The binder covers a patch of a helix-turn-helix domain-containing protein from Megasphaera where helical surface meets strands and loops. The patch presents a proline and a tyrosine among polar and positively charged side chains.

The target sequence is: MGRKKRVPLNPWETAYTTREDGHYIRLGDSFLESKAVQGLNHATFRVLIQMIKACAGKKEFTFSRPYYTQKCGLQNRTVIRAVDELEEKGFIKVVHEKYSRTGNKYAWSNDWKGRK

The starting design, a helical minibinder of 94 residues, is: SSEVDRRLDEIERLLRAGEAEEAMHRLSGLIERLADDPEAARANHELLARRSRELAALMSPETREMAGYIFVFFADESGNPEQAAAYRRELLGQ

This is the structural model for those sequences.
């Protein structure tokens, strides 16, 4: 089976990672193809991806409603519901509670893997 | 107000001490509380604009990005699109 001829790439097919682009994340098939991830509300998935990116591999992070509302381009209520869904479905767990959800510290959890 | 100014002073102290994560945690909580109270938001918008520049001078690029979105949030929730645009330009380079 021979190689296909190269065609010019479309502008959106040129994948650069530069300092201006910041960090990128790797998402495996076990994550992307899972029923748990595929069953997430679409806004929740958007929040999840931004959280994974912002955490830069750390095991724990502090939730900031102002930050994720602006970063995700979602309404405040939608961001709060997204965090609740992530916790309910086992993607994150509370490890240090504060006065408001913005003050909560979360840890990544693999509990979603043992669910449908 | 003197209470808001005092909380901003504590955030500044944390930034100078290299405690950026705690500083952003406290900034986020303060901003969320002020944005949820229209009278407090109106009373403090100029103080926040001035102090945001002072605090940003102490921030790494990564910390400034987070703070910038937090301040944009405040301006948007306060119905101040001109201030939101100013925060985007000054803190986020947008």

Binder helix 2 meets target T62, S64, R65 and the region around T102, while helix 4 lies across target P66, Y67, Q70 and K71. All structures and changes in binding described here come from calculation, not experiment. Each step applies substitutions to the baseline, the best binder so far.

The first step combines E21D, Y69F and F73D. Binder E21 on helix 2 only grazes target T62, whereas on helix 4, Y69 lies against target Y67, Q70 and K71, and F73 against target P66, T69, Q70 and N76. Predicted affinity is far lower, and no reliable bound arrangement emerges. Replacing a well-packed ring with a short carboxylate is the likeliest cause, although its effect is not isolated.

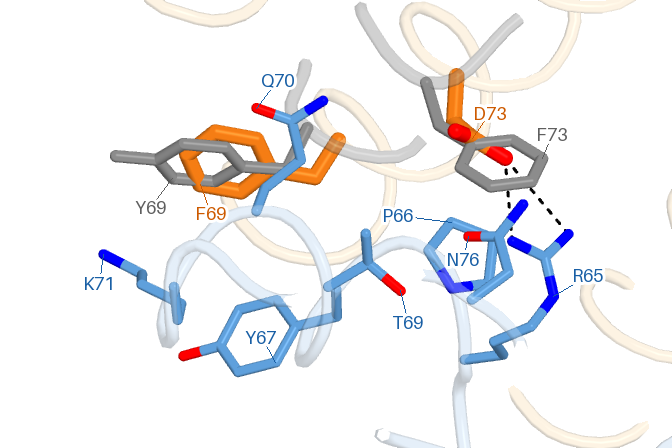
Y69F and F73D near target P66, Y67 and Q70, with old side chains in gray, new ones in orange and target residues in blue. These views use one predicted model apiece and draw its polar contacts as dashes; only those that persist from model to model count as bonds in the text.

Again from the starting design, the second step makes G29Y and A57R. Binder G29 on helix 2 scarcely reaches target T102, and A57 on helix 3 has no persistent contact. The pair is predicted to improve binding and becomes the baseline. Y29 rests against target R101, T102 and G103. Binder I31 now meets target P66, and binder E32 gains hydrogen bonds to target N104 and the R65 backbone, while binder H25 loses target K98 and G103. The tyrosine plausibly fills space that glycine leaves empty, though R57, still without a steady contact, may contribute indirectly.

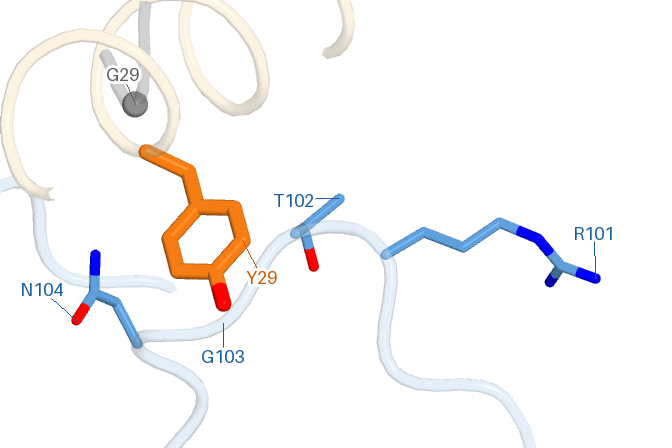
G29Y beside target R101, T102 and G103.

The third step introduces F73E and E77Q on helix 4, where F73 covers the target surface around P66 and E77 hydrogen-bonds to target N76. The calculation strongly disfavors the variant and cannot place it with confidence. A charged group probably cannot replace the ring's broad nonpolar contact.

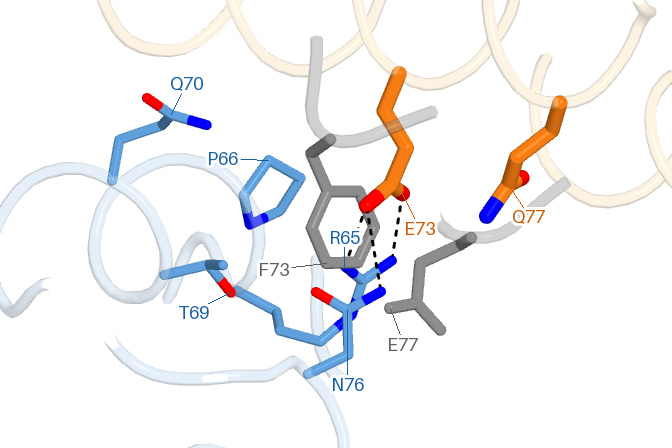
F73E and E77Q near target P66, T69 and N76.

H25A, I31K and I70L follow. In the baseline, H25 contacts target T62, I31 touches target P66, and I70 sits against target P66 and Y67. Together the substitutions are expected to reduce affinity greatly, and the binding geometry becomes uncertain. Altering both isoleucines may spoil the fit around the proline, and lysine adds positive charge near an already basic surface.

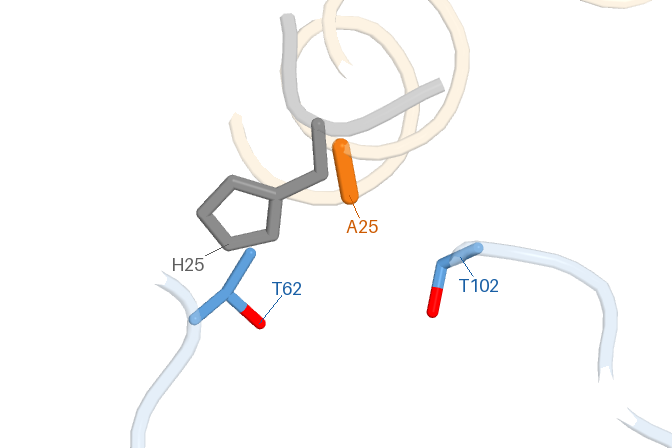
H25A near target T62 and T102, with the variant superimposed on the earlier pose.

The fifth step makes I31V, E77Q and R88M. Binder I31 contacts target P66, while E77 and the helix 5 residue R88 hydrogen-bond to target N76 and Q70, respectively. This set is predicted to impair binding severely. None of the new side chains holds a steady contact, and the binder shifts, bringing its H25 and S28 onto target Y67 and its Y29 onto target T62. The lost contacts may jointly help to keep the helices in register.

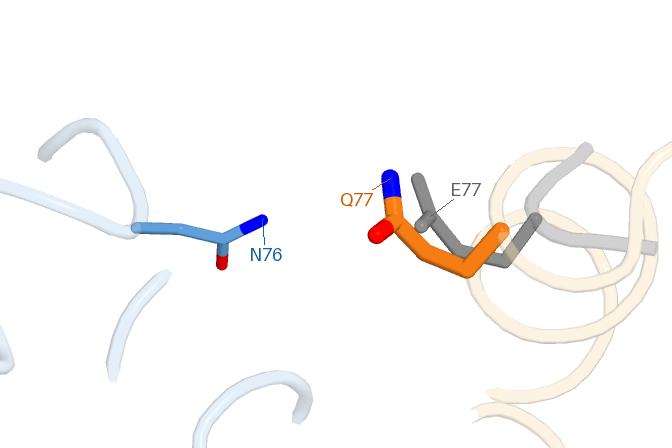
E77Q and target N76, with the old binder superimposed on the new pose.

The sixth step pairs S28E with Y87F. Binder S28 on helix 2 hydrogen-bonds to target S64, and Y87 on helix 5 makes no lasting contact. The changes are expected to hurt considerably, leaving no well-defined complex. Glutamate may be too long for a site where two serines approach closely.

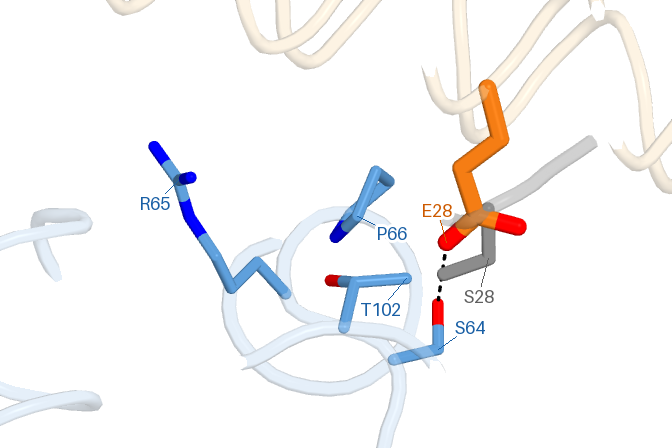
S28E near target S64, R65 and P66.

Next, I70N and F73E replace two hydrophobic residues of helix 4 that share target P66, with I70 also touching target Y67. Predicted affinity falls far below the baseline. In a displaced pose, binder N70 hydrogen-bonds to target S64, and binder E73 and E21 form salt bridges with target R65 and K58, respectively. Binder S28 loses its bond to target S64. The new polar pairs apparently do not compensate for the original fit.

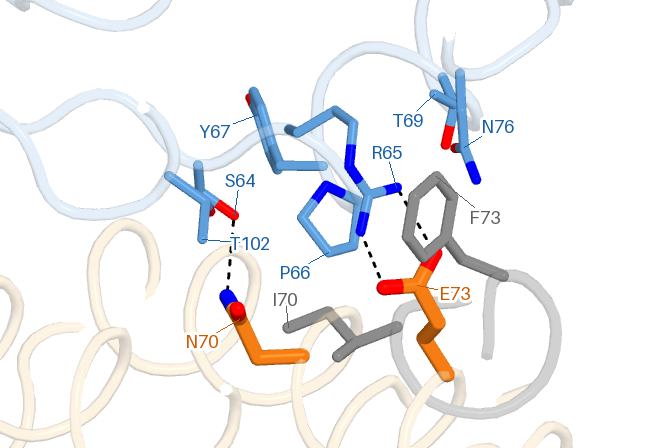
I70N and F73E among target S64, R65, P66 and Y67.

The eighth step combines E32Y, F73Q and R88H. Binder E32 on helix 2 forms a salt bridge with target R65 and hydrogen-bonds to its backbone and to target N104, while binder F73 and R88 both reach target Q70. The variant is heavily disfavored by the calculation, and its placement is unresolved. Losing both a charge pair and the ring at position 73 is a plausible explanation.

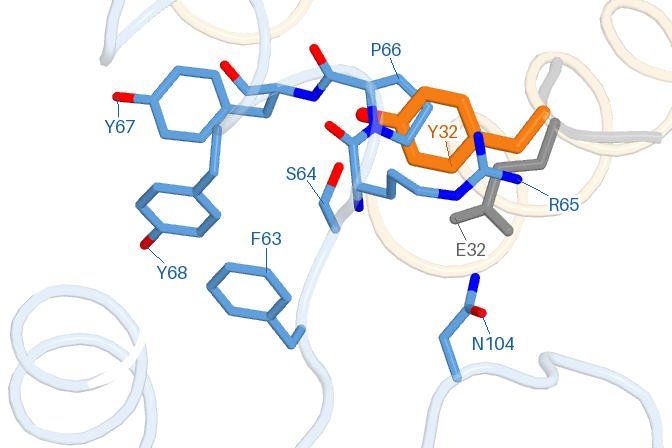
E32Y near target R65, P66 and N104, with the variant overlaid on the earlier pose.

E32D and E77D each shorten an acidic side chain, the first engaged with target R65, P66 and N104 and the second with target N76. They are expected to reduce affinity sharply, and no dependable pose results. Since charge is preserved, reach seems to matter at one or both positions.

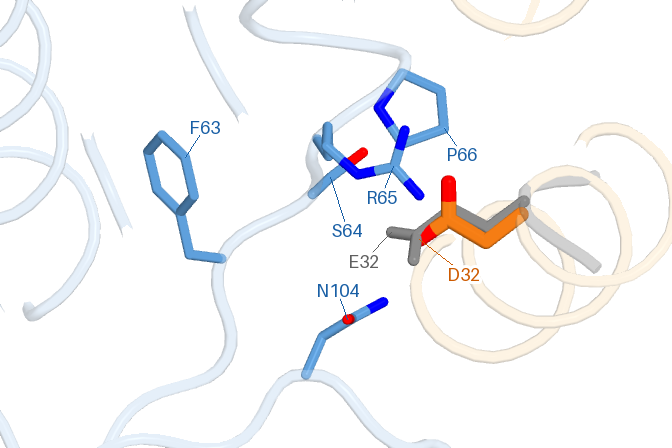
E32D near target R65 and N104, with the variant overlaid on the earlier pose.

The tenth step places E65R, M66P and F73L in helix 4. Binder E65 forms a salt bridge with target K71, M66 leans on target Y67, and F73 contacts target P66, T69, Q70 and N76. Predicted affinity is much lower, without a settled binding mode. Charge reversal, a proline that can distort the helix, and the smaller surface of leucine could each contribute.

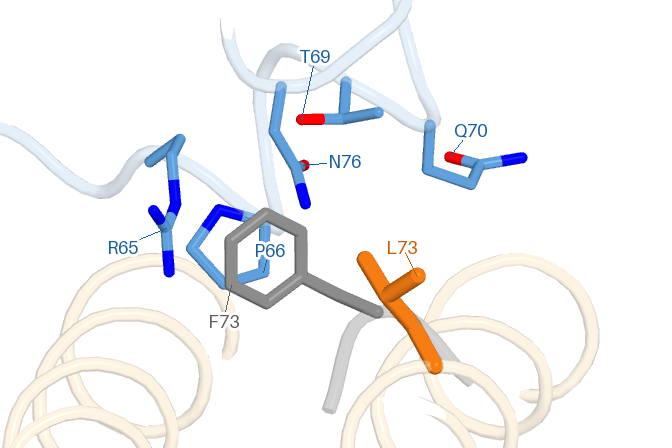
F73L beside target P66, T69, Q70 and N76.

The eleventh step makes E22L, Y69L and D76Y. Binder E22 on helix 2 brushes target T102, Y69 spans target Y67, Q70 and K71, and D76 on helix 4 hydrogen-bonds to target Q70. The combination is predicted to impair binding markedly and yields no trustworthy complex. Disturbing both the packing and the hydrogen bonding around that glutamine may be responsible.

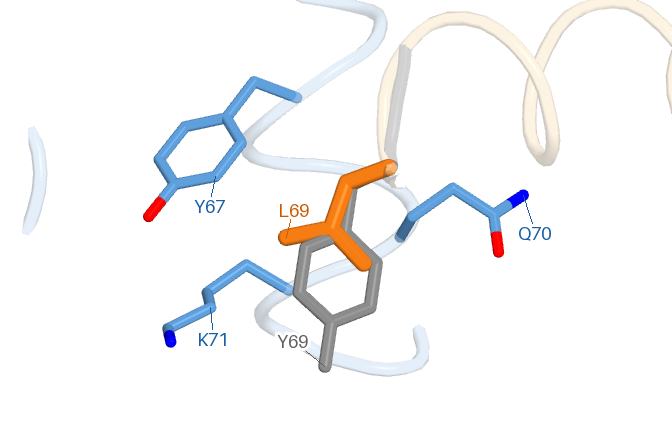
Y69L against target Y67, Q70 and K71, with the variant superimposed on the earlier pose.

D36W, E65Q and I70W come next. Binder D36 on helix 2 and E65 form salt bridges with target R65 and K71, respectively, and binder I70 adjoins target P66 and Y67. These substitutions are expected to hurt greatly, and the binder finds no clear position. Two complementary charges disappear, and tryptophan is probably too bulky for the isoleucine's site.

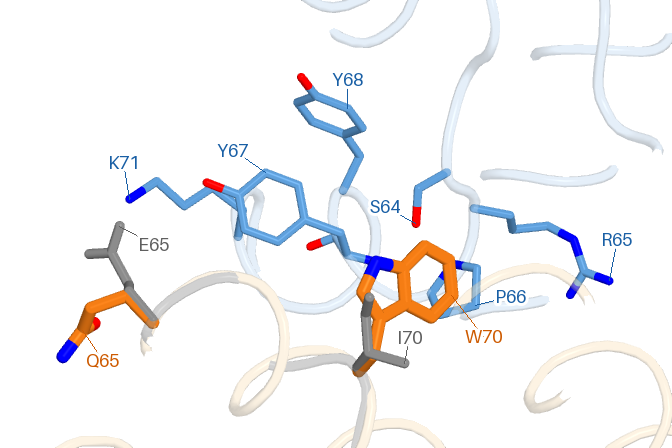
I70W and E65Q near target P66, Y67 and K71, with the variant overlaid on the earlier pose.

The thirteenth step introduces Y29F, E65D and F73V. Binder Y29 lies along target R101 to G103, E65 pairs with target K71, and F73 covers target P66 and its neighbors. The calculation disfavors the set by a wide margin and leaves its geometry undetermined. As with leucine, hydrophobicity alone may be insufficient at position 73, though the accompanying substitutions prevent a firm conclusion.

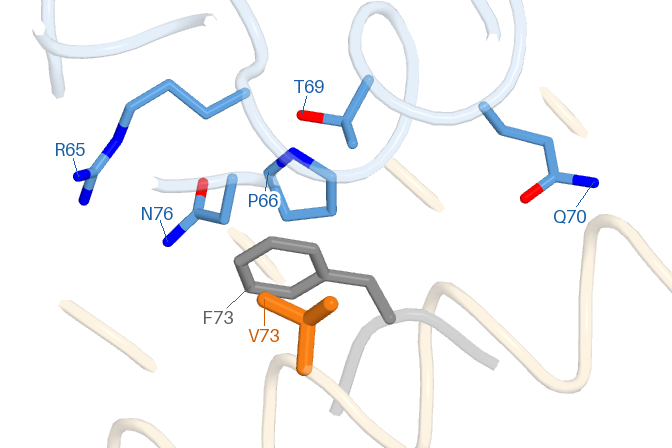
F73V beside target P66, T69, Q70 and N76.

The fourteenth step combines H25T, D76N and Y87F. Binder H25 rests on target T62, D76 hydrogen-bonds to target Q70, and Y87 has no stable contact. The substitutions are expected to enhance affinity, and all three enter the baseline. T25 only skims target T62 and G103, while binder N76 keeps the bond to target Q70. Binder E21 gains a hydrogen bond to target T62, and binder S28 now touches target P66. However, binder I31 leaves that proline, and binder Y29 loses target R101 and G103. A smaller residue at position 25 may let helix 2 settle differently, but this exchange of contacts does not clearly explain the gain.

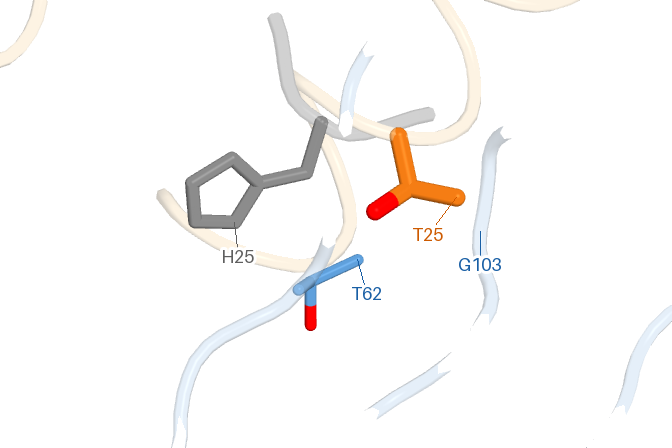
H25T beside target T62 and G103.

On this baseline, E65Q and I70A alter two residues that touch target Y67. Binder E65 hydrogen-bonds to it and pairs with target K71, and I70 also meets target P66. Predicted affinity drops steeply, with no credible docking arrangement. Neutralizing the salt bridge and removing most of a hydrophobic side chain are both likely costs.

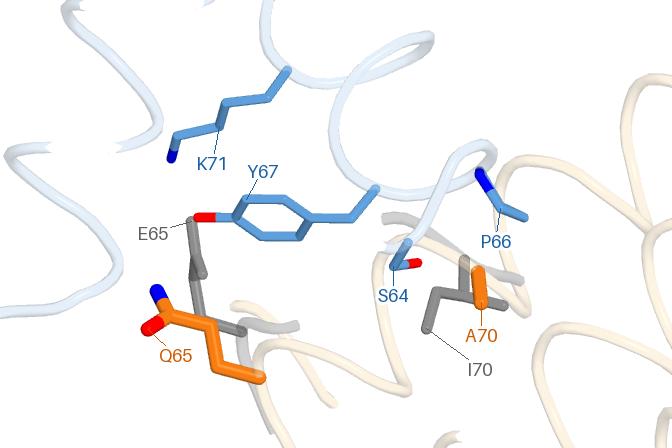
I70A and E65Q near target P66, Y67 and K71.

The sixteenth step makes Y69N and N76E. Binder Y69 contacts target Y67, Q70 and K71, and binder N76 hydrogen-bonds to target Q70. The pair is predicted to impair binding greatly, and the complex is poorly defined. Asparagine probably cannot cover the surface that tyrosine does, and glutamate may be too long to preserve the hydrogen bond.

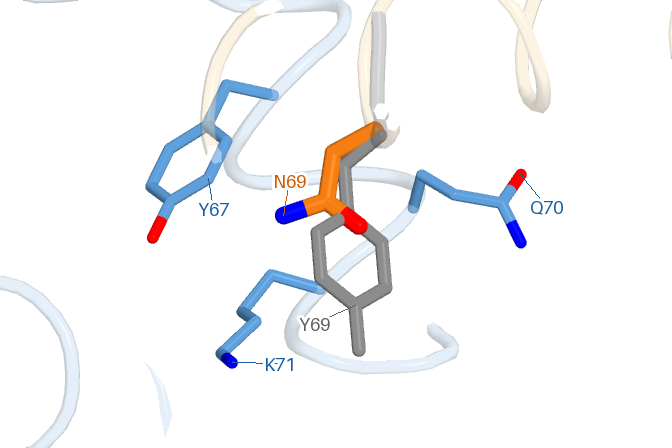
Y69N against target Y67, Q70 and K71, with the variant superimposed on the earlier pose.

The best design overall comes from the fourteenth step and carries H25T, G29Y, A57R, D76N and Y87F. Its predicted affinity is far higher than that of the starting design, and its interface is modelled with confidence.

Its sequence is: SSEVDRRLDEIERLLRAGEAEEAMTRLSYLIERLADDPEAARANHELLARRSRELARLMSPETREMAGYIFVFFANESGNPEQAAAFRRELLGQ

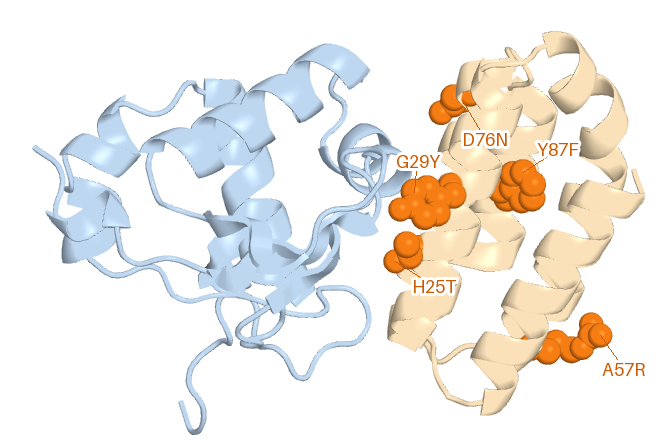
The final complex, with the target in pale blue, the binder in pale orange and side chains that differ from the start as orange spheres.

Against this target, the predictions favor a hydrophobic face on binder helix 4, with M66, Y69, I70, V72 and F73 covering target P66, Y67 and Q70. They favor keeping aromatic rings at 69 and 73 and isoleucine at 70. Around this face, the preferred binder has full-length glutamates at 32 and 65 to reach target R65 and K71, a small serine at 28 for target S64, and a short hydrogen-bonding residue at 76 for target Q70. Along helix 2, it also has tyrosine at 29 against target T102, threonine at 25, and glutamate at 21 bonded to target T62.

Variants that put charged or smaller residues at 73, reshape position 70, lengthen position 28, or shorten, neutralize or reverse the salt-bridging glutamates are all disfavored. Because every step changes several residues, these preferences are inferences from combinations and remain less certain for any single position.